The nanobody covered a patch of a Kurthia DUF4440 domain-containing protein made of strand residues, a short helix and neighbouring loops rich in aromatic side chains. Nothing here was measured; structures and outcomes alike are predictions.

Target: MMQIYDLEMRLQDYVYDEFDQMMDEDFIEFGTIGTQYTKQDQLNAIGKESPPTERFFRVEDYEERFVDESVILVTYKTTNILTKQQALRSSIWRKKEKDWKLFFHQGTLIK

Starting nanobody: DVQLQASGGGSVQAGGSLRLSCVASQNIDDFLTVGWYRQVPGSQRERVALILRGRIFFAGSVEGRFTISRDNAKNSIYLQMNNLKPEDSAVYYCRAIGTSDYWGQGTQVTVSS

Numbering is sequential along each chain and follows no antibody scheme. Each mutant was compared with its parent, the best design up to then, and only improvements were carried forward.

## Mutant 1: Arg55 and Thr99

Tryptophan went in place of the binder's Arg55, which hydrogen-bonded to target Gln12, Asp13 and Thr53, and phenylalanine in place of Thr99, which touched target Tyr37. At a glance, the pair seemed to hurt predicted binding badly. No reliable complex emerged. Losing arginine's hydrogen bonds may have mattered, but either replacement could have been responsible.

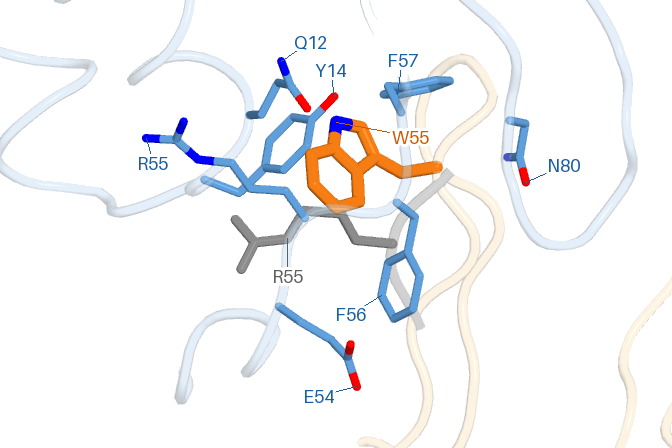
Tryptophan (orange) in place of binder Arg55 (gray), with target Gln12, Tyr14 and Phe56 (blue). In every panel, a dashed line is a polar contact in that particular model; a bond that most other predictions lack is treated as absent in the text.

## Mutant 2: Ile97

Methionine went in place of Ile97, which rested on Ala45 of the target helix. In a word, the prediction was worse. The binder's placement became uncertain; perhaps this spot prefers a compact, branched side chain to a long, flexible one.

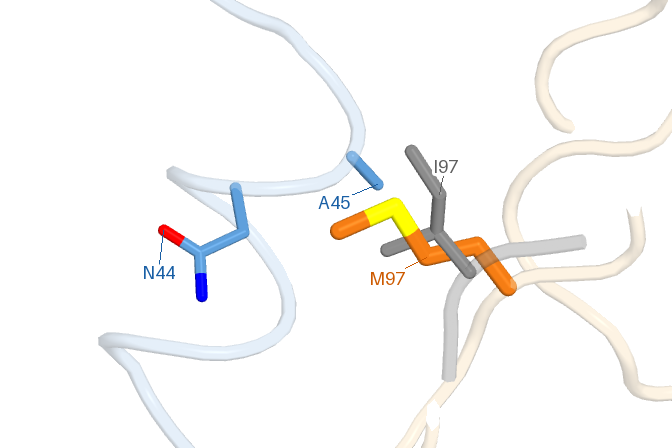
Methionine in place of Ile97, with target Asn44 and Ala45.

## Mutant 3: Asp30, Leu32 and Gly54

Threonine went in place of Asp30, which contacted target Ile33, Thr35 and Tyr37; isoleucine in place of Leu32, lodged between target Tyr37 and the helix; and leucine in place of Gly54, which grazed target Phe56, Phe57 and Asn80. With these in the parent, predicted binding held about steady.

Thr30 lost the hydrogen bond to target Thr35, Ile32 kept the same neighbours, and Leu54 gained packing and a backbone hydrogen bond with target Phe56. Gains and losses may have cancelled.

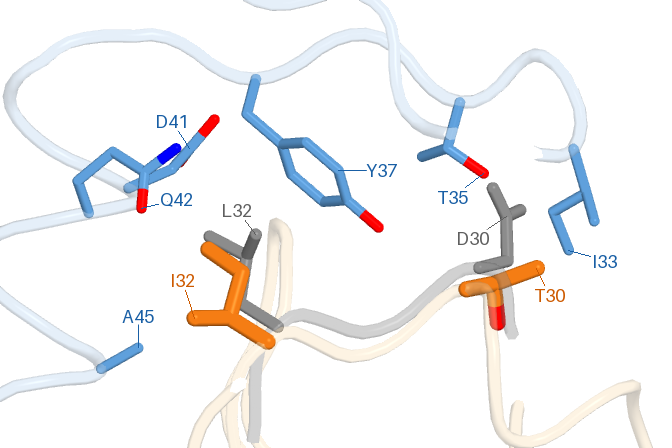
Isoleucine in place of Leu32 and threonine in place of Asp30, with target Thr35, Tyr37 and Ala45.

## Mutant 4: Arg53, Phe57 and Gly98

Lysine went in place of Arg53, which lay against target Tyr14 and salt-bridged Glu29; arginine in place of binder Phe57, which touched target Pro51; and phenylalanine in place of Gly98, which skimmed target Tyr37 and Asp41. On a quick reading, modelled binding suffered. With no dependable pose, the cause stayed unclear, though lysine may reach that glutamate less easily.

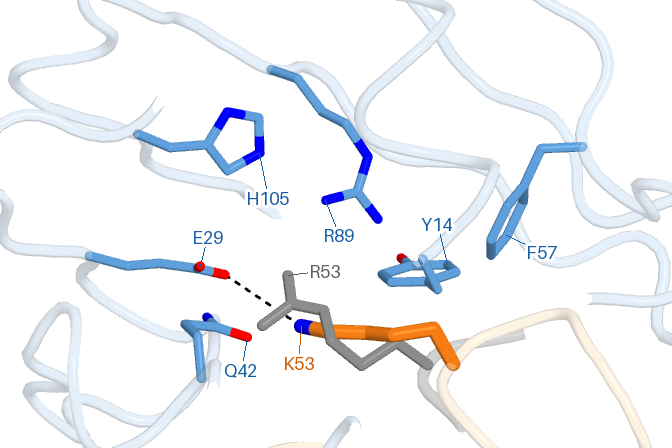
Lysine in place of Arg53, with target Tyr14, Glu29 and Arg89.

## Mutant 5: Gly54

Alanine went in place of Gly54, the CDR2 residue just within reach of target Phe56, Phe57 and Asn80. The one-word verdict on predicted binding was better, and this became the parent. Ala54 made a backbone hydrogen bond with target Phe56 and nestled against target Phe57. A methyl group probably steadied the turn while adding a little packing.

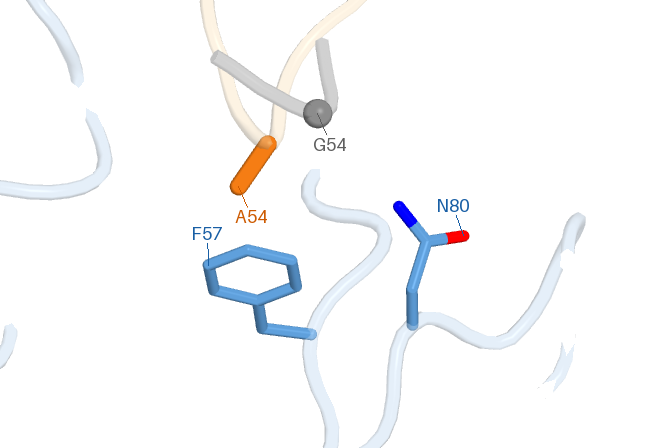
Alanine in place of Gly54, with target Phe57 and Asn80.

## Mutant 6: Asp30 and Phe31

Tyrosine went in place of Asp30, the hydrogen-bond partner of target Thr35, and leucine in place of Phe31, which brushed target Tyr37. Once these were introduced, predicted binding fell steeply. No convincing pose remained. Tyrosine may have crowded the strand, or Phe31 may have been supporting CDR1.

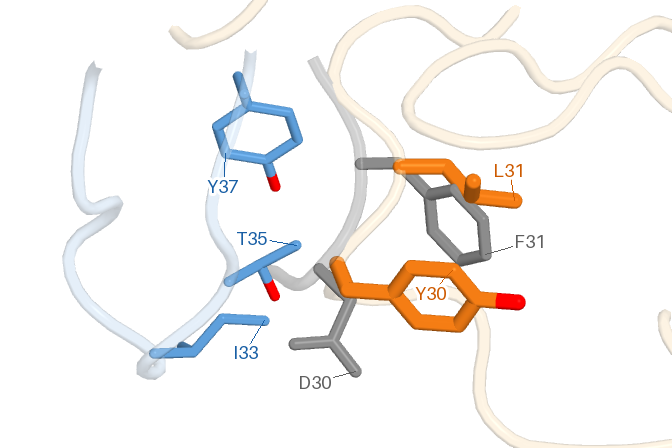
Tyrosine in place of Asp30 and leucine in place of Phe31, with target Ile33, Thr35 and Tyr37.

## Mutant 7: Leu32, Phe57 and Ile97

This mutant had isoleucine in place of Leu32 and valine in place of Ile97, both sites touching target Ala45, plus tryptophan in place of binder Phe57, which touched target Pro51. At first look, the set helped predicted binding, and it was kept.

Ile32 and Val97 retained their partners, Trp57 only grazed the target, and binder Asp30 gained hydrogen bonds to the backbone of target Thr32 and Ile33. The binder may have seated better, though no single replacement could be credited.

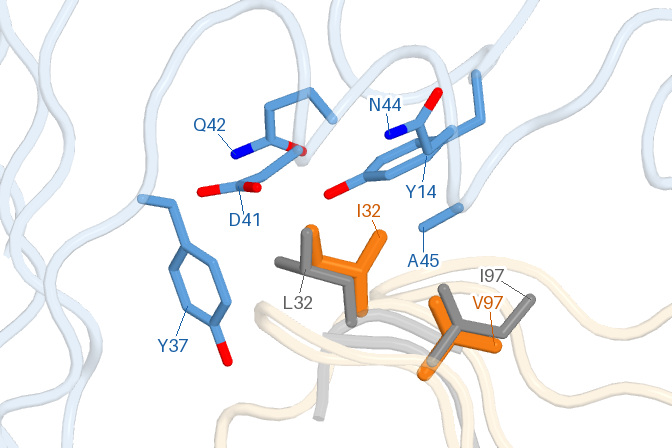
Isoleucine in place of Leu32 and valine in place of Ile97, with target Tyr37, Gln42 and Ala45.

## Mutant 8: Asp30, Arg55 and Gly98

Glutamate went in place of Asp30, hydrogen-bonded along the target from Thr32 to Tyr37; serine in place of binder Arg55, now salt-bridged to target Asp13; and alanine in place of Gly98, near target Tyr37. Put briefly, the prediction was far worse. The complex could not be modelled reliably. Serine was probably too short to do arginine's job, although the other replacements may have contributed.

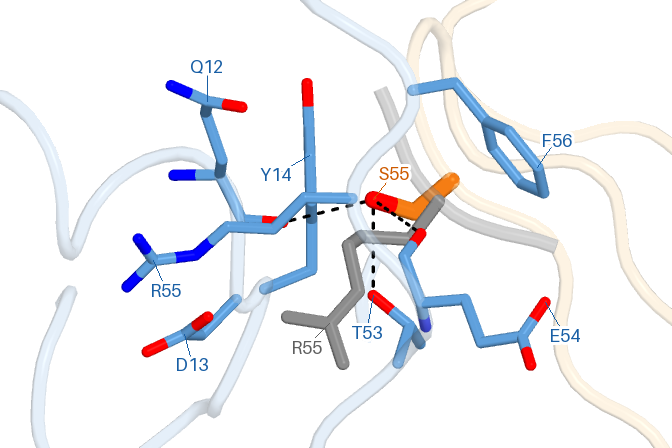
Serine in place of binder Arg55, with target Gln12, Asp13 and Tyr14.

## Mutant 9: Ile28, Ile32 and Ala54

Leucine went in place of both Ile28, which brushed target Ile33, and Ile32, beside the target helix. Glutamate went in place of Ala54, the backbone partner of target Phe56. With these added to the parent, computed binding declined.

The new glutamate salt-bridged target Arg89 but lost that backbone bond. Leu28 made no lasting contact, Leu32 packed as before, and binder Asp30 lost its recently gained bonds. The salt bridge apparently did not repay these losses.

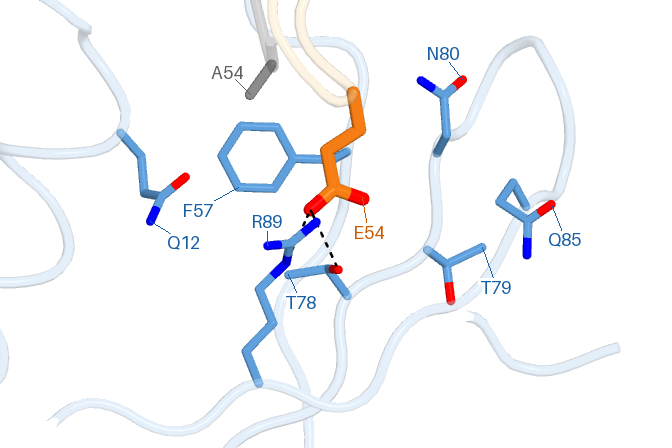
Glutamate in place of Ala54, with target Thr78, Asn80 and Arg89.

## Mutant 10: Arg53, Arg55 and Trp57

The binder received isoleucine in place of Arg53 and tyrosine in place of Arg55, the partners of target Glu29 and Asp13, plus phenylalanine in place of Trp57, near target Pro51. A quick pass suggested severe harm to predicted binding. No trustworthy pose was found, plausibly because neither salt bridge could form.

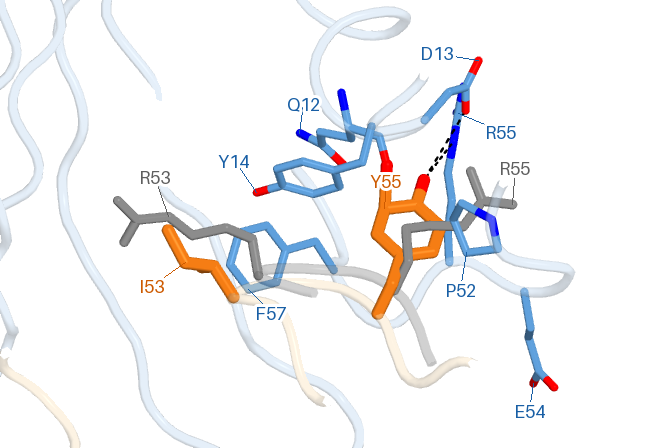
Tyrosine in place of binder Arg55 and isoleucine in place of Arg53, with target Asp13, Tyr14 and Pro52.

## Mutant 11: Asp30 and Thr33

Arginine went in place of Asp30, with its hydrogen bonds around target Thr35, and serine in place of Thr33, bonded to the backbone of target Ala45. In a word, predicted binding was better, and both were carried forward.

Arg30 kept only its contact with target Ile33 and backbone bond to Tyr37, while Ser33 still held target Ala45. Elsewhere, binder Arg47, Arg53 and Trp57 gained contacts with target Ile46, Gln42 and Glu49, respectively. The benefit may have come from a small shift across the interface.

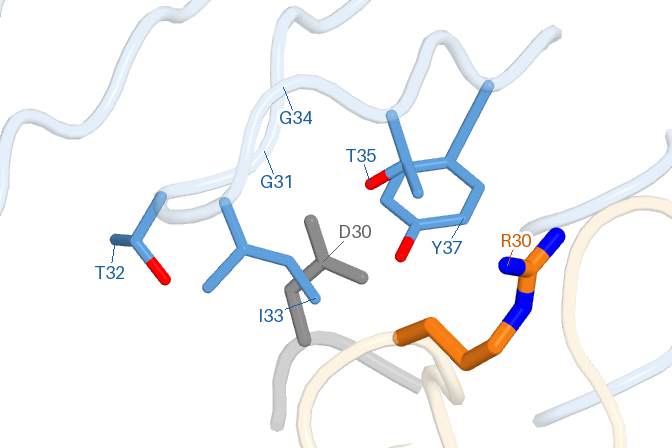
Arginine in place of Asp30, with target Ile33, Thr35 and Tyr37.

## Mutant 12: Ile32 and Arg53

Phenylalanine went in place of Ile32, between target Tyr37 and the helix, and tyrosine in place of Arg53, which engaged target Tyr14, Glu29 and Gln42. When these entered the parent, predicted binding dropped sharply. The pose was unresolved; crowding at the helix and a missing salt bridge were both plausible causes.

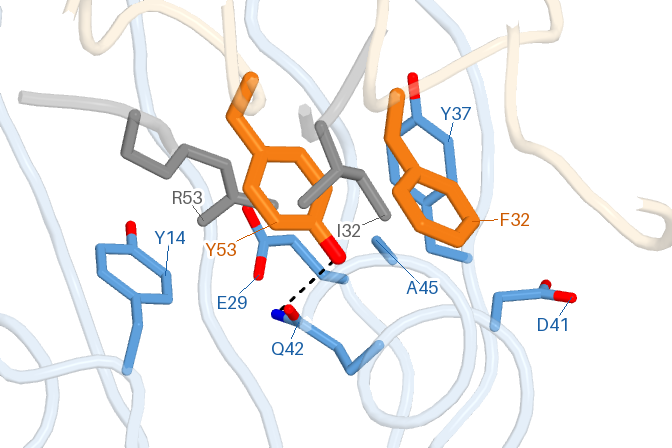
Phenylalanine in place of Ile32 and tyrosine in place of Arg53, with target Tyr14, Glu29 and Tyr37.

## Mutant 13: Trp57

Lysine went in place of Trp57, which by now lay against target Glu49 and Pro52 and hydrogen-bonded to Ser50. On inspection, modelled binding was badly hurt. Lysine reached instead for the backbone of target Tyr14 and Pro51, and binder Ala54 and Ile56 lost contacts with target Phe56. The broad indole ring had probably helped position CDR2.

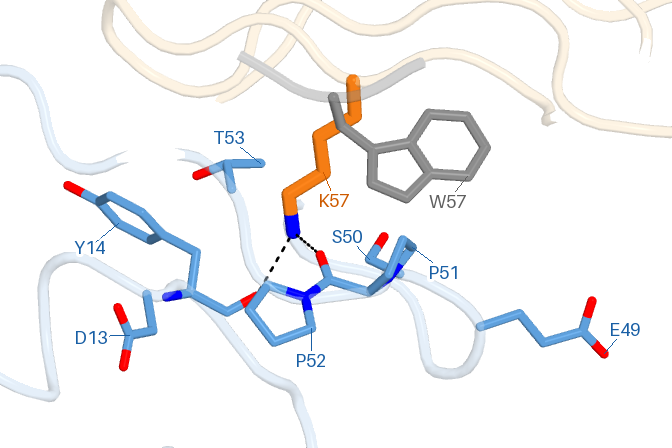
Lysine in place of Trp57, with target Glu49, Ser50, Pro51 and Pro52.

## Mutant 14: Ile56, Arg95 and Val97

Threonine went in place of both Ile56, which touched target Phe56, and Val97, which touched target Asn44 and Ala45. Tyrosine went in place of Arg95, which grazed that asparagine. Summed up, the prediction was much worse. Thr56 scarcely reached the target, Tyr95 made no steady contact, and Thr97 kept only target Ala45. Hydroxyl groups probably suited the two packing sites poorly, though neither was tested alone.

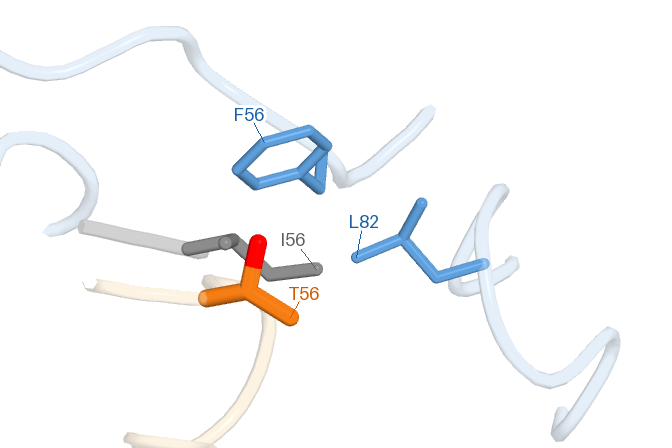
Threonine in place of Ile56, with target Phe56 and Leu82.

## Mutant 15: Asp29 and Ser33

Asparagine went in place of Asp29, which touched target Ile33, and threonine in place of Ser33, bonded to target Ala45. With both introduced, predicted binding declined greatly. Local contacts persisted and did not explain the drop, although binder Arg47 and Trp57 lost some of theirs farther away.

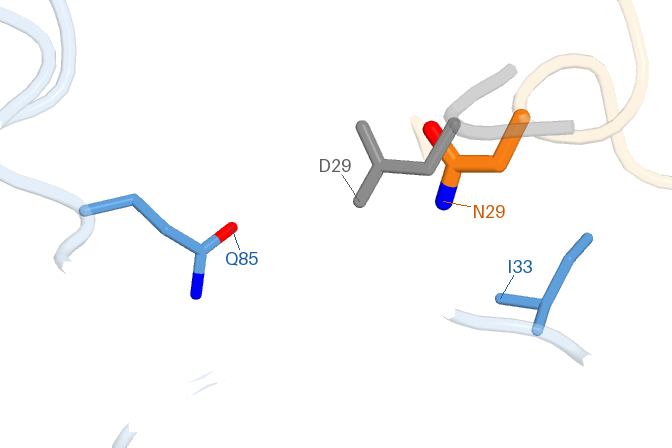
Asparagine in place of Asp29, with target Ile33 and Gln85.

## Mutant 16: Asp29

Phenylalanine went in place of Asp29, beside target Ile33. At a glance, it hurt predicted binding severely. The ring still touched that isoleucine, but binder Ile56 and Trp57 lost contacts. Given the asparagine mutant too, the negative charge may have mattered, though no charged target partner was evident.

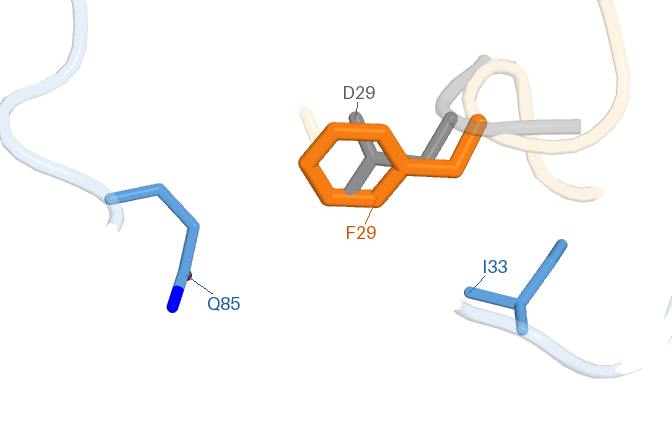
Phenylalanine in place of Asp29, with target Ile33 and Gln85.

## What the target wants

Mutant 11 was the best overall, predicted to bind far better than the start. It carried Arg30, Ile32, Ser33, Ala54, Trp57 and Val97.

Final nanobody: DVQLQASGGGSVQAGGSLRLSCVASQNIDRFISVGWYRQVPGSQRERVALILRARIWFAGSVEGRFTISRDNAKNSIYLQMNNLKPEDSAVYYCRAVGTSDYWGQGTQVTVSS

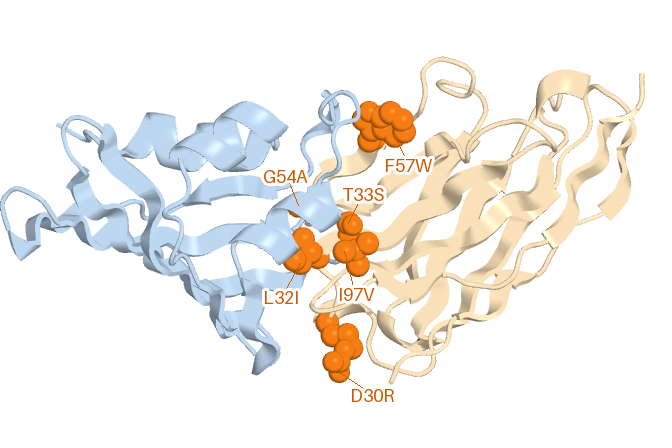
The final complex, with the target pale blue, the binder pale orange and the replaced side chains as orange spheres.

In CDR2, the predictions favored arginines at 53 and 55, facing target Glu29 and Asp13, with a small alanine between them whose backbone bonded to target Phe56. Hydrophobic Leu52 and Ile56 of the binder met target aromatics, and tryptophan at 57 lay along the target loop around Ser50. At the helix, they favored compact aliphatic residues at binder positions 32 and 97 and a small hydroxyl side chain at 33, with framework Arg47 pairing with target Glu49. Aspartate was preferred at binder position 29, while 30 accepted arginine.

The clearest replacements to avoid, each tested alone, were lysine at 57, phenylalanine at 29 and methionine at 97. Every mutant lacking either CDR2 arginine was also predicted to bind worse, though always alongside other replacements.